# Shaping a minibinder for OPG204, mutation by mutation

A phenylalanine sits on a loop of our target, offering its aromatic ring beside a short acidic helix. The target is the soluble interferon alpha/beta receptor OPG204 from Acanthomorphata, possibly just one domain of it, and its partner is a 71-residue minibinder.

Target sequence: MCSSVSQDDSPKIFGPRYVRIKAHPGEQLFLHCEAFANPKDVTLIYWLVNGSFPEDLLCSDRIVESEESTLDNGAVLQRSLMLKNVTSEDFKSNFTCVVTNAAGMTQKNILLVARGKKRKHFTSRQ

Starting binder: SEEVIRELAERLSPDQMKILEEIMRERRRASRRRRRVVDELIVILLEMVKRGASEERVRRFLENVKAIASQ

Folding the sequences together gives this model.
């Protein structure tokens, strides 16, 4: 009997579930997702862009999902998404990290915000 | 794997098994990454079923996997 599973609901993603990240058009950008996972459980972590897998996008070589990595003897899972160069379309996209196990599913959603807006002096707190 | 599918066939209702069969058909057409994700979700499904998840929870999970396989 796997006693720890019934007490763990959905996997827990580090940090806030809705994140705004400042970016410049043309820059290379890494989006990070880290989650707690019970090493005795099967836990899945993957990225979507507007609901699609990055490799299923028609021009897919610009947005690359990393291999999964683990820390703390498998207790922390990590997977990153690399944008080789940020495009104007990326500021209209939802980048979603999904983490799933037998107990549930948790998502982290990232939106990009253009740097250099006039309000930057007053409202730049991302 | 075939062993995971066999174990599920022993535990799923006929209606649930029909959804799984649809998932496996869609999986054949999926990209490599999508197939791997579907395969891992099916392993998770077996674990849910072994832990006694309700019929409705299993059905919702199957529908979610079907949506992923069909993208």
């Amino acid at each position: 009997m796997c006693s720890s599973v019934s007490q763990d609901d959905s996997p827990k993603i580090f940090g806030p579930r809705y994140v705004r990240i400042k970016a410049h058009p043309g820059e290379q950008l890494f989006l990070h997702c880290e989650a707690f996972a019970n090493p005795k459980d099967v836990t899945l972590i993957y990225w979507l862009v507007n609901g699609s897998f990055p490799e299923d996008l028609l021009c897919s070589d610009r947005i690359v999902e990393s291999e999964e990595s683990t820390l703390d003897n498998g207790a922390v899972l990590q997977r990153s998404l690399m944008l080789k160069n940020v495009t104007s379309e990326d500021f209209k996209s939802n980048f979603t990290c999904v983490v799933t196990n037998a107990a549930g599913m948790t998502q982290k959603n990232i939106l990009l915000v253009a740097r250099g807006k006039k309000r930057k002096h007053f409202t730049s707190r991302q | 794997s075939e062993e995971v599918i066999r174990e599920l066939a022993e535990r799923l209702s006929p209606d649930q098994m029909k959804i799984l069969e649809e998932i496996m058909r869609e999986r054949r057409r999926a990209s490599r990454r999508r197939r791997r994700v579907v395969d891992e979700l099916i392993v998770i499904l077996l674990e849910m079923v072994k832990r006694g998840a309700s019929e409705e929870r299993v059905r919702r999970f199957l529908e979610n996997v079907k949506a992923i396989a069909s993208q």

Every structure and every verdict on binding here is computed, not measured.

The binder's third helix supplies most of the interface, running from the target's F53 and acidic helix, across a strand surface, to loops carrying the target's V42 and A102. The fourth helix lies alongside. Each candidate mutates the working design, meaning the best so far. Residues belong to the binder unless assigned to the target.

## 1. What do M48L and R57A do together?

Predicted affinity falls. Leucine still rests on the target's A102, as methionine did, but alanine cannot make R57's hydrogen bonds from the fourth helix to the target backbone at A102 and A103. E47 also loses touch with the target's A102. Either mutation could be responsible.

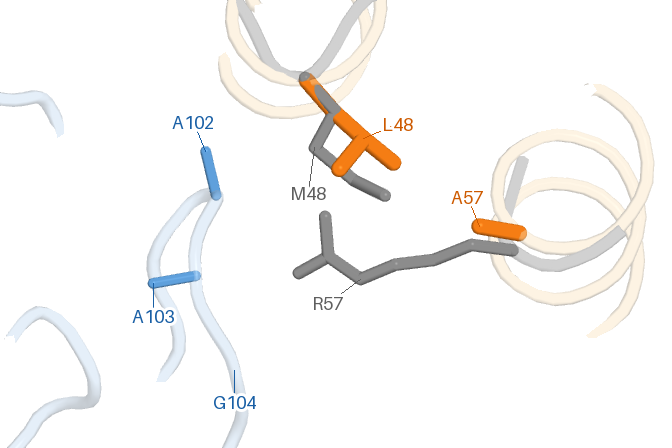
R57A and M48L near the target's A102, A103 and G104, with old side chains gray, new ones orange and target residues blue. These views use one predicted model apiece and draw its polar contacts as dashes; the description keeps to bonds found in a majority of the models.

## 2. What about R57A alone?

Predicted affinity holds about level, and the starting design stays. The same hydrogen bonds disappear, so they seem dispensable. That points to M48L, alone or in combination, for the previous loss: branched leucine may fit less comfortably than flexible methionine.

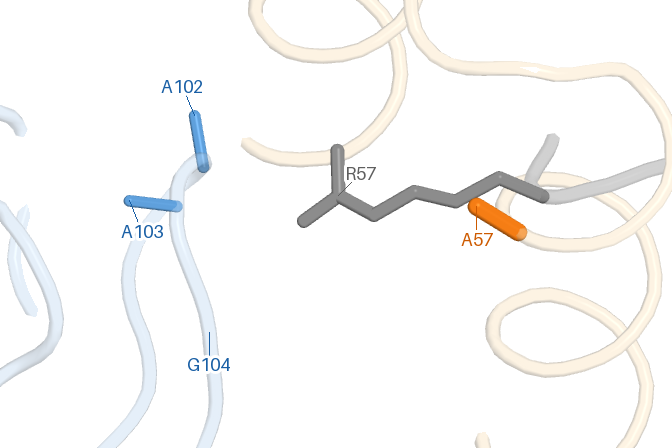
R57A beside the target's A102, A103 and G104.

## 3. How do R51M and F61N fare?

This candidate is predicted to bind more weakly. R51's salt bridge to the target's D41 gives way to a glancing contact with its A102. F61 only grazed the target's T100, and asparagine makes no lasting contact, though removing the ring might disturb the binder's own packing.

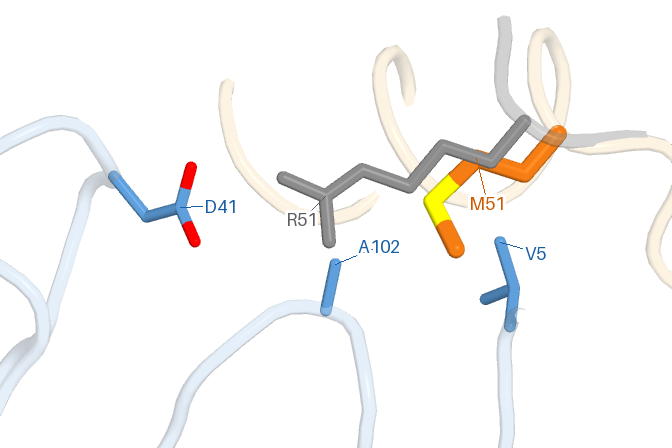
R51M with the target's V5, D41 and A102.

## 4. What follows from L41S and R57P?

Predicted affinity hardly moves, and neither is kept. L41 lay against the target's L44 and T100, whereas serine just brushes that leucine. Proline gives up R57's hydrogen bonds. R51 newly settles against the target's A102, which may offset the losses.

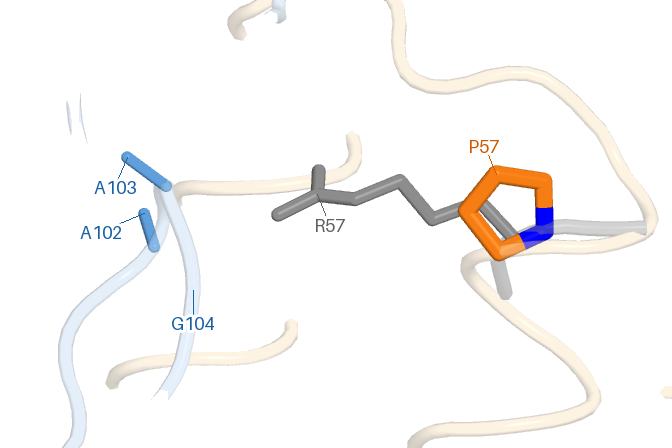
R57P next to the target's A102, A103 and G104.

## 5. Where do R33N and R51I lead?

The model finds binding about as likely as before, so the working design stands. Asparagine loses R33's contacts with the target's I45 and F53, but stays on its E55 and replaces the salt bridge to its E65 with a hydrogen bond. Isoleucine drops the bridge to the target's D41. Neither charge pair appears essential.

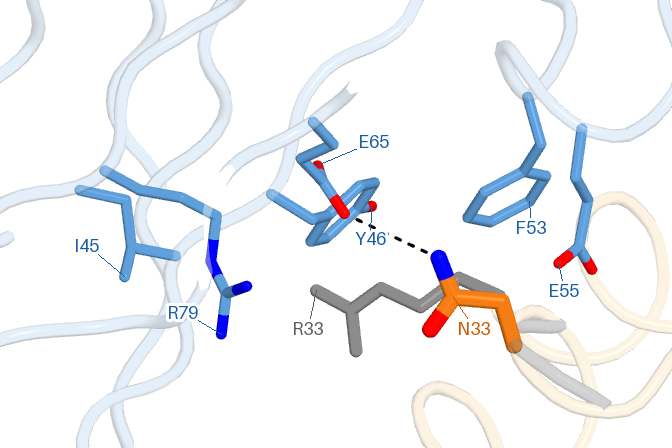
R33N among the target's I45, Y46, F53, E55, E65 and R79.

## 6. What does E47V change?

Predicted affinity rises, and E47V joins the working design. Both side chains lean on the target's A102. Valine plausibly suits that methyl group better, and it removes a negative charge near the target's acidic D41.

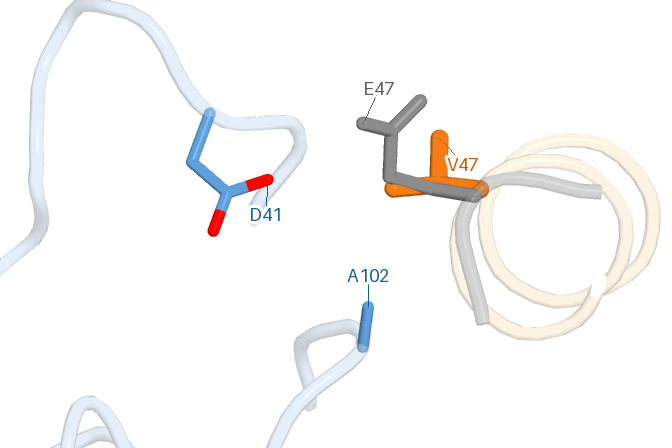
E47V with the target's D41 and A102.

## 7. What comes of I68V and Q71N?

Predicted affinity is essentially unchanged, and neither is adopted. The smaller valine still reaches the target's F53. At the binder's tip, asparagine hydrogen-bonds to the backbone of the target's G51, which glutamine only skims in the working design, with no evident net benefit.

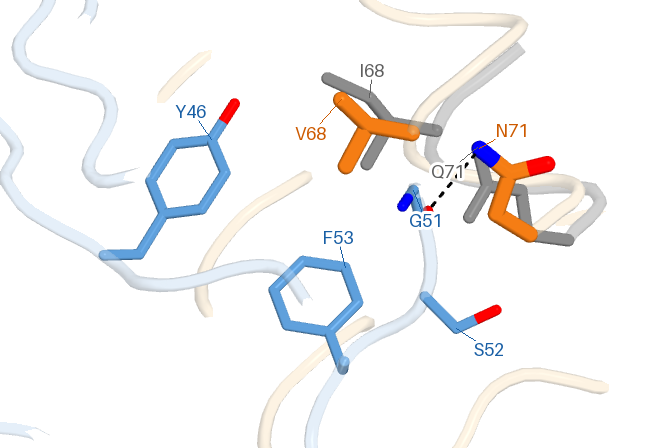
I68V and Q71N near the target's Y46, G51, S52 and F53.

## 8. How does L41I compare?

Predicted affinity falls sharply. Isoleucine keeps contact with the target's L44 but loses its T100. V43 also leaves the target's V42, and R57 loses its bond to the target's A102. Since serine was tolerated in candidate 4, lost packing alone is an unlikely explanation; branching close to the backbone may shift the helix.

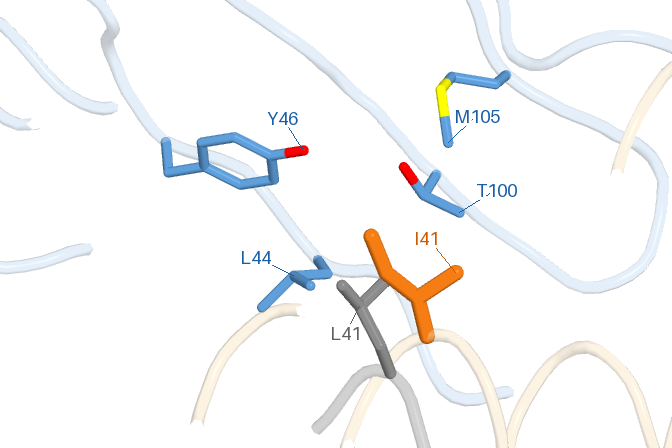
L41I among the target's L44, Y46, T100 and M105.

## 9. What happens with S31A and V47K?

The pair is less likely to bind, by the model. In the loop before the third helix, alanine exchanges serine's hydrogen bond to the target's D56 for contact with its E55. Lysine moves from the target's A102 to its V42, which V43 no longer touches. Either change could carry the cost.

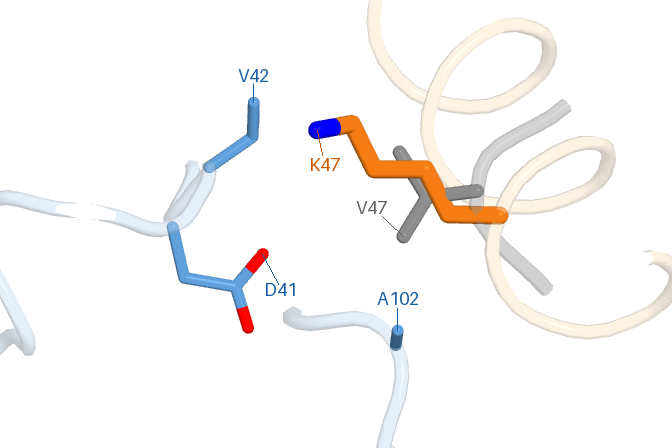
V47K beside the target's D41, V42 and A102.

## 10. And with E40R and M48L?

Predicted affinity is lower. Arginine stays against the target's L44 and adds a hydrogen bond to the backbone of its T43, while leucine remains on the target's A102. These contacts do not explain the loss, although M48L also featured in candidate 1.

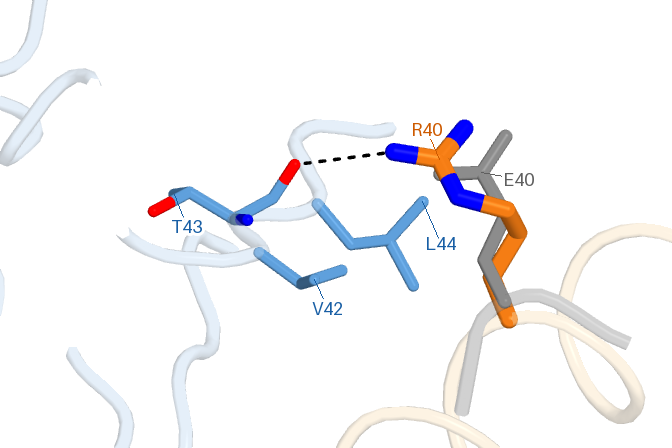
E40R alongside the target's V42, T43 and L44.

## 11. What is the effect of V47P?

The binder is predicted to bind far more weakly. Proline touches the target's A102 just as valine did, so the trouble probably lies within the binder. Proline lacks the backbone hydrogen that a helix needs for bonding, and could kink this one.

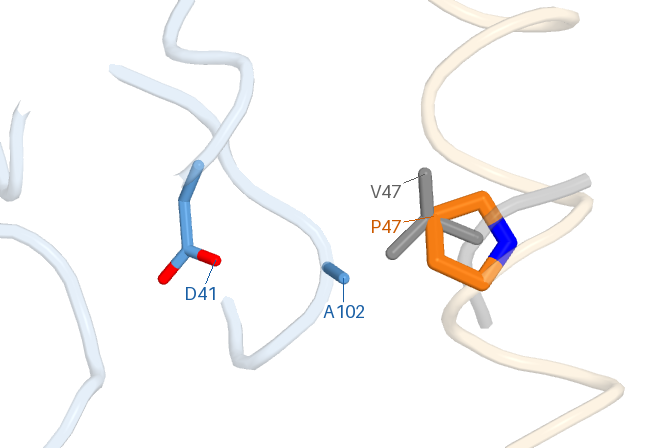
V47P near the target's D41 and A102.

## 12. How do I44T and R51L turn out?

Predicted affinity falls steeply, and the model cannot place the binder reliably. I44 had nestled among the target's V42, T100, N101 and A102, while R51 paired with its D41. Candidate 5 tolerated a hydrophobic residue at 51, so suspicion rests on the smaller, more polar threonine.

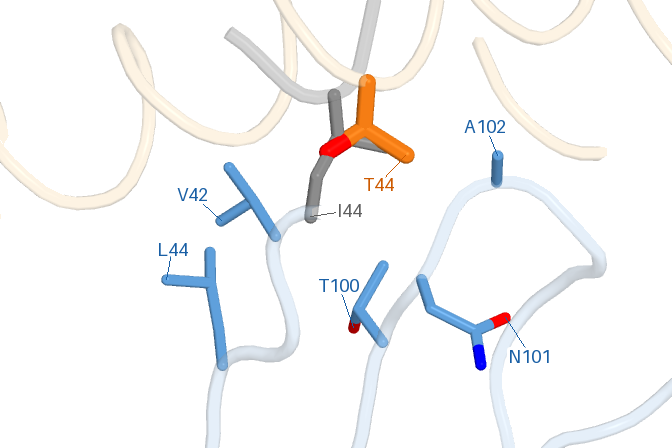
I44T with the target's V42, L44, T100, N101 and A102.

## 13. What does I44N do by itself?

Predicted affinity is much lower. Asparagine still touches the target's N101 and A102, but trades packing against its V42 and T100 for a hydrogen bond to that valine's backbone. Surrounding contacts rearrange too. A polar amide apparently cannot replace isoleucine's hydrophobic bulk here.

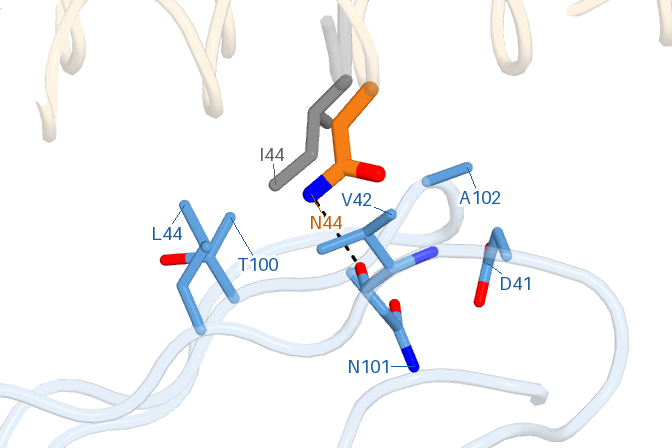
I44N amid the target's D41, V42, L44, T100, N101 and A102.

## 14. What do E40V and V47Q bring?

This candidate is predicted to bind more tightly and becomes the working design. Valine at 40 offers the target's L44 a nonpolar partner in place of glutamate, and V37 now reaches that leucine too. Glutamine leaves the target's A102 to lie against its V42 and hydrogen-bond to that residue's backbone. Either mutation, or both, could supply the gain.

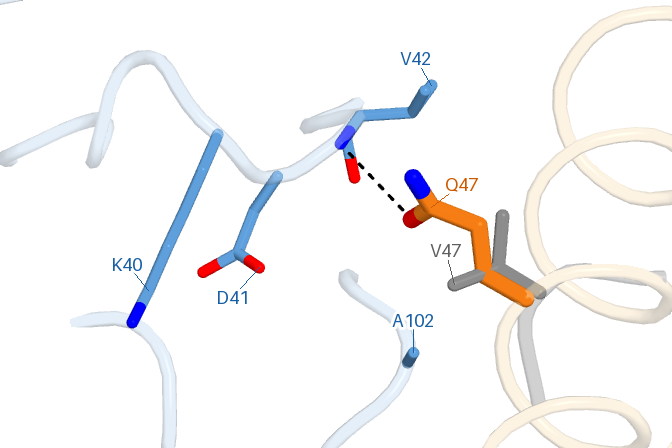
V47Q with the target's K40, D41, V42 and A102.

## 15. How does the model treat R36E and V43E?

Predicted affinity is higher, and both are carried forward. The contacts offer no clear reason: position 36 has no stable target partner before or after, and E43 only grazes the target's V42, where valine sat snugly. Added negative charge might ease repulsion within this arginine-rich helix.

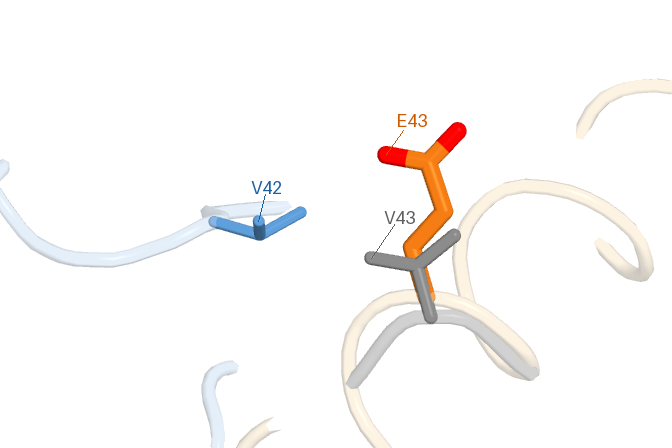
V43E beside the target's V42.

## 16. What results from R34K and M48Y?

Binding becomes far less likely, by the model. Lysine preserves R34's contact with the target's F53 and salt bridge to its D56, and tyrosine stays on its A102. However, R51 and R57 lose their hydrogen bonds to the target backbone at K40, A102 and A103. The bulky ring may push these loops away, though lysine could contribute.

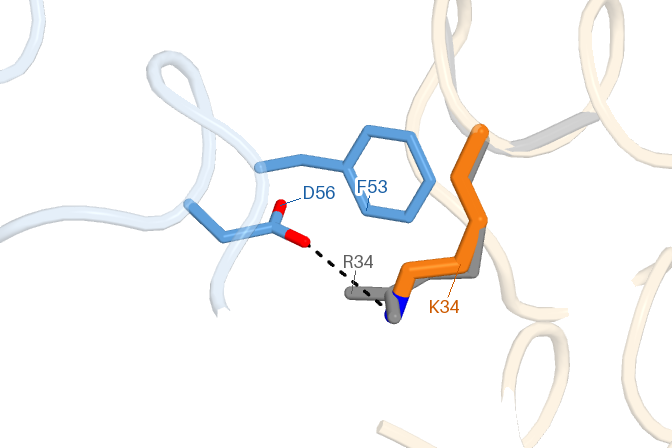
R34K facing the target's F53 and D56.

## 17. What about Q47V with I68F?

Predicted affinity falls. Valine returns to the target's A102, giving up glutamine's hydrogen bonds, which in the working design reach the target backbone at K40 and V42. Phenylalanine keeps the target's F53 and adds its Y46. The lost bonds may outweigh that extra packing, but neither mutation is isolated.

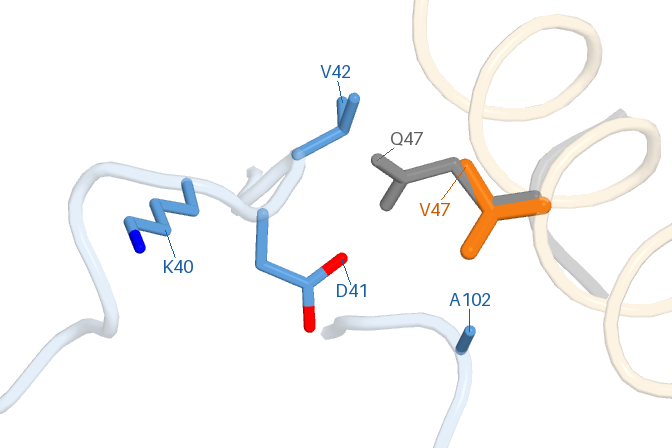
Q47V near the target's K40, D41, V42 and A102.

## What does this target want from a binder?

The best design is candidate 15. It carries R36E, E40V, V43E and E47Q relative to the start, and its predicted affinity is far higher.

Final binder: SEEVIRELAERLSPDQMKILEEIMRERRRASRRRREVVDVLIEILLQMVKRGASEERVRRFLENVKAIASQ

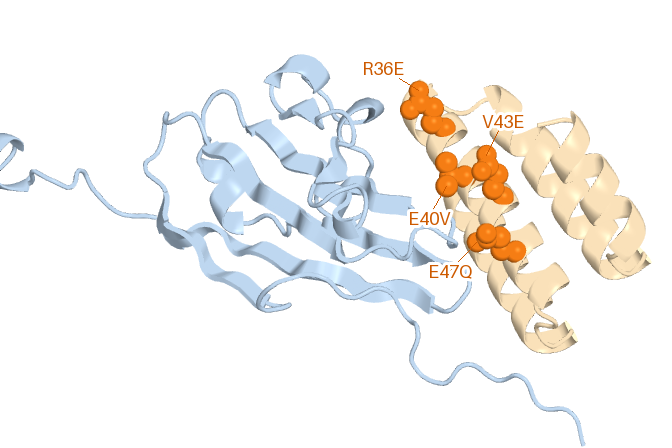
The final complex, with the target pale blue, the binder pale orange and side chains that differ from the start as orange spheres.

The predictions favor an unbroken helix with a hydrophobic face. V37, V40 and L41 cover the target's L44, while I44 fits between its V42 and the stretch from its T100 to A102. Methionine appears to suit position 48, although its replacements always came with another mutation. At 47, valine is preferred to glutamate, and the best design uses glutamine to bond with the target's loop backbone.

Around the target's F53, R34, V37 and I68 provide packing, while S31, R33 and R34 give nearby target acids polar partners. The arginines at 33, 51 and 57 look replaceable, and glutamates at 36 and 43 are favored as a pair.

The predictions argue against a polar residue at 44, isoleucine at 41 and proline at 47, and more tentatively against leucine or tyrosine at 48.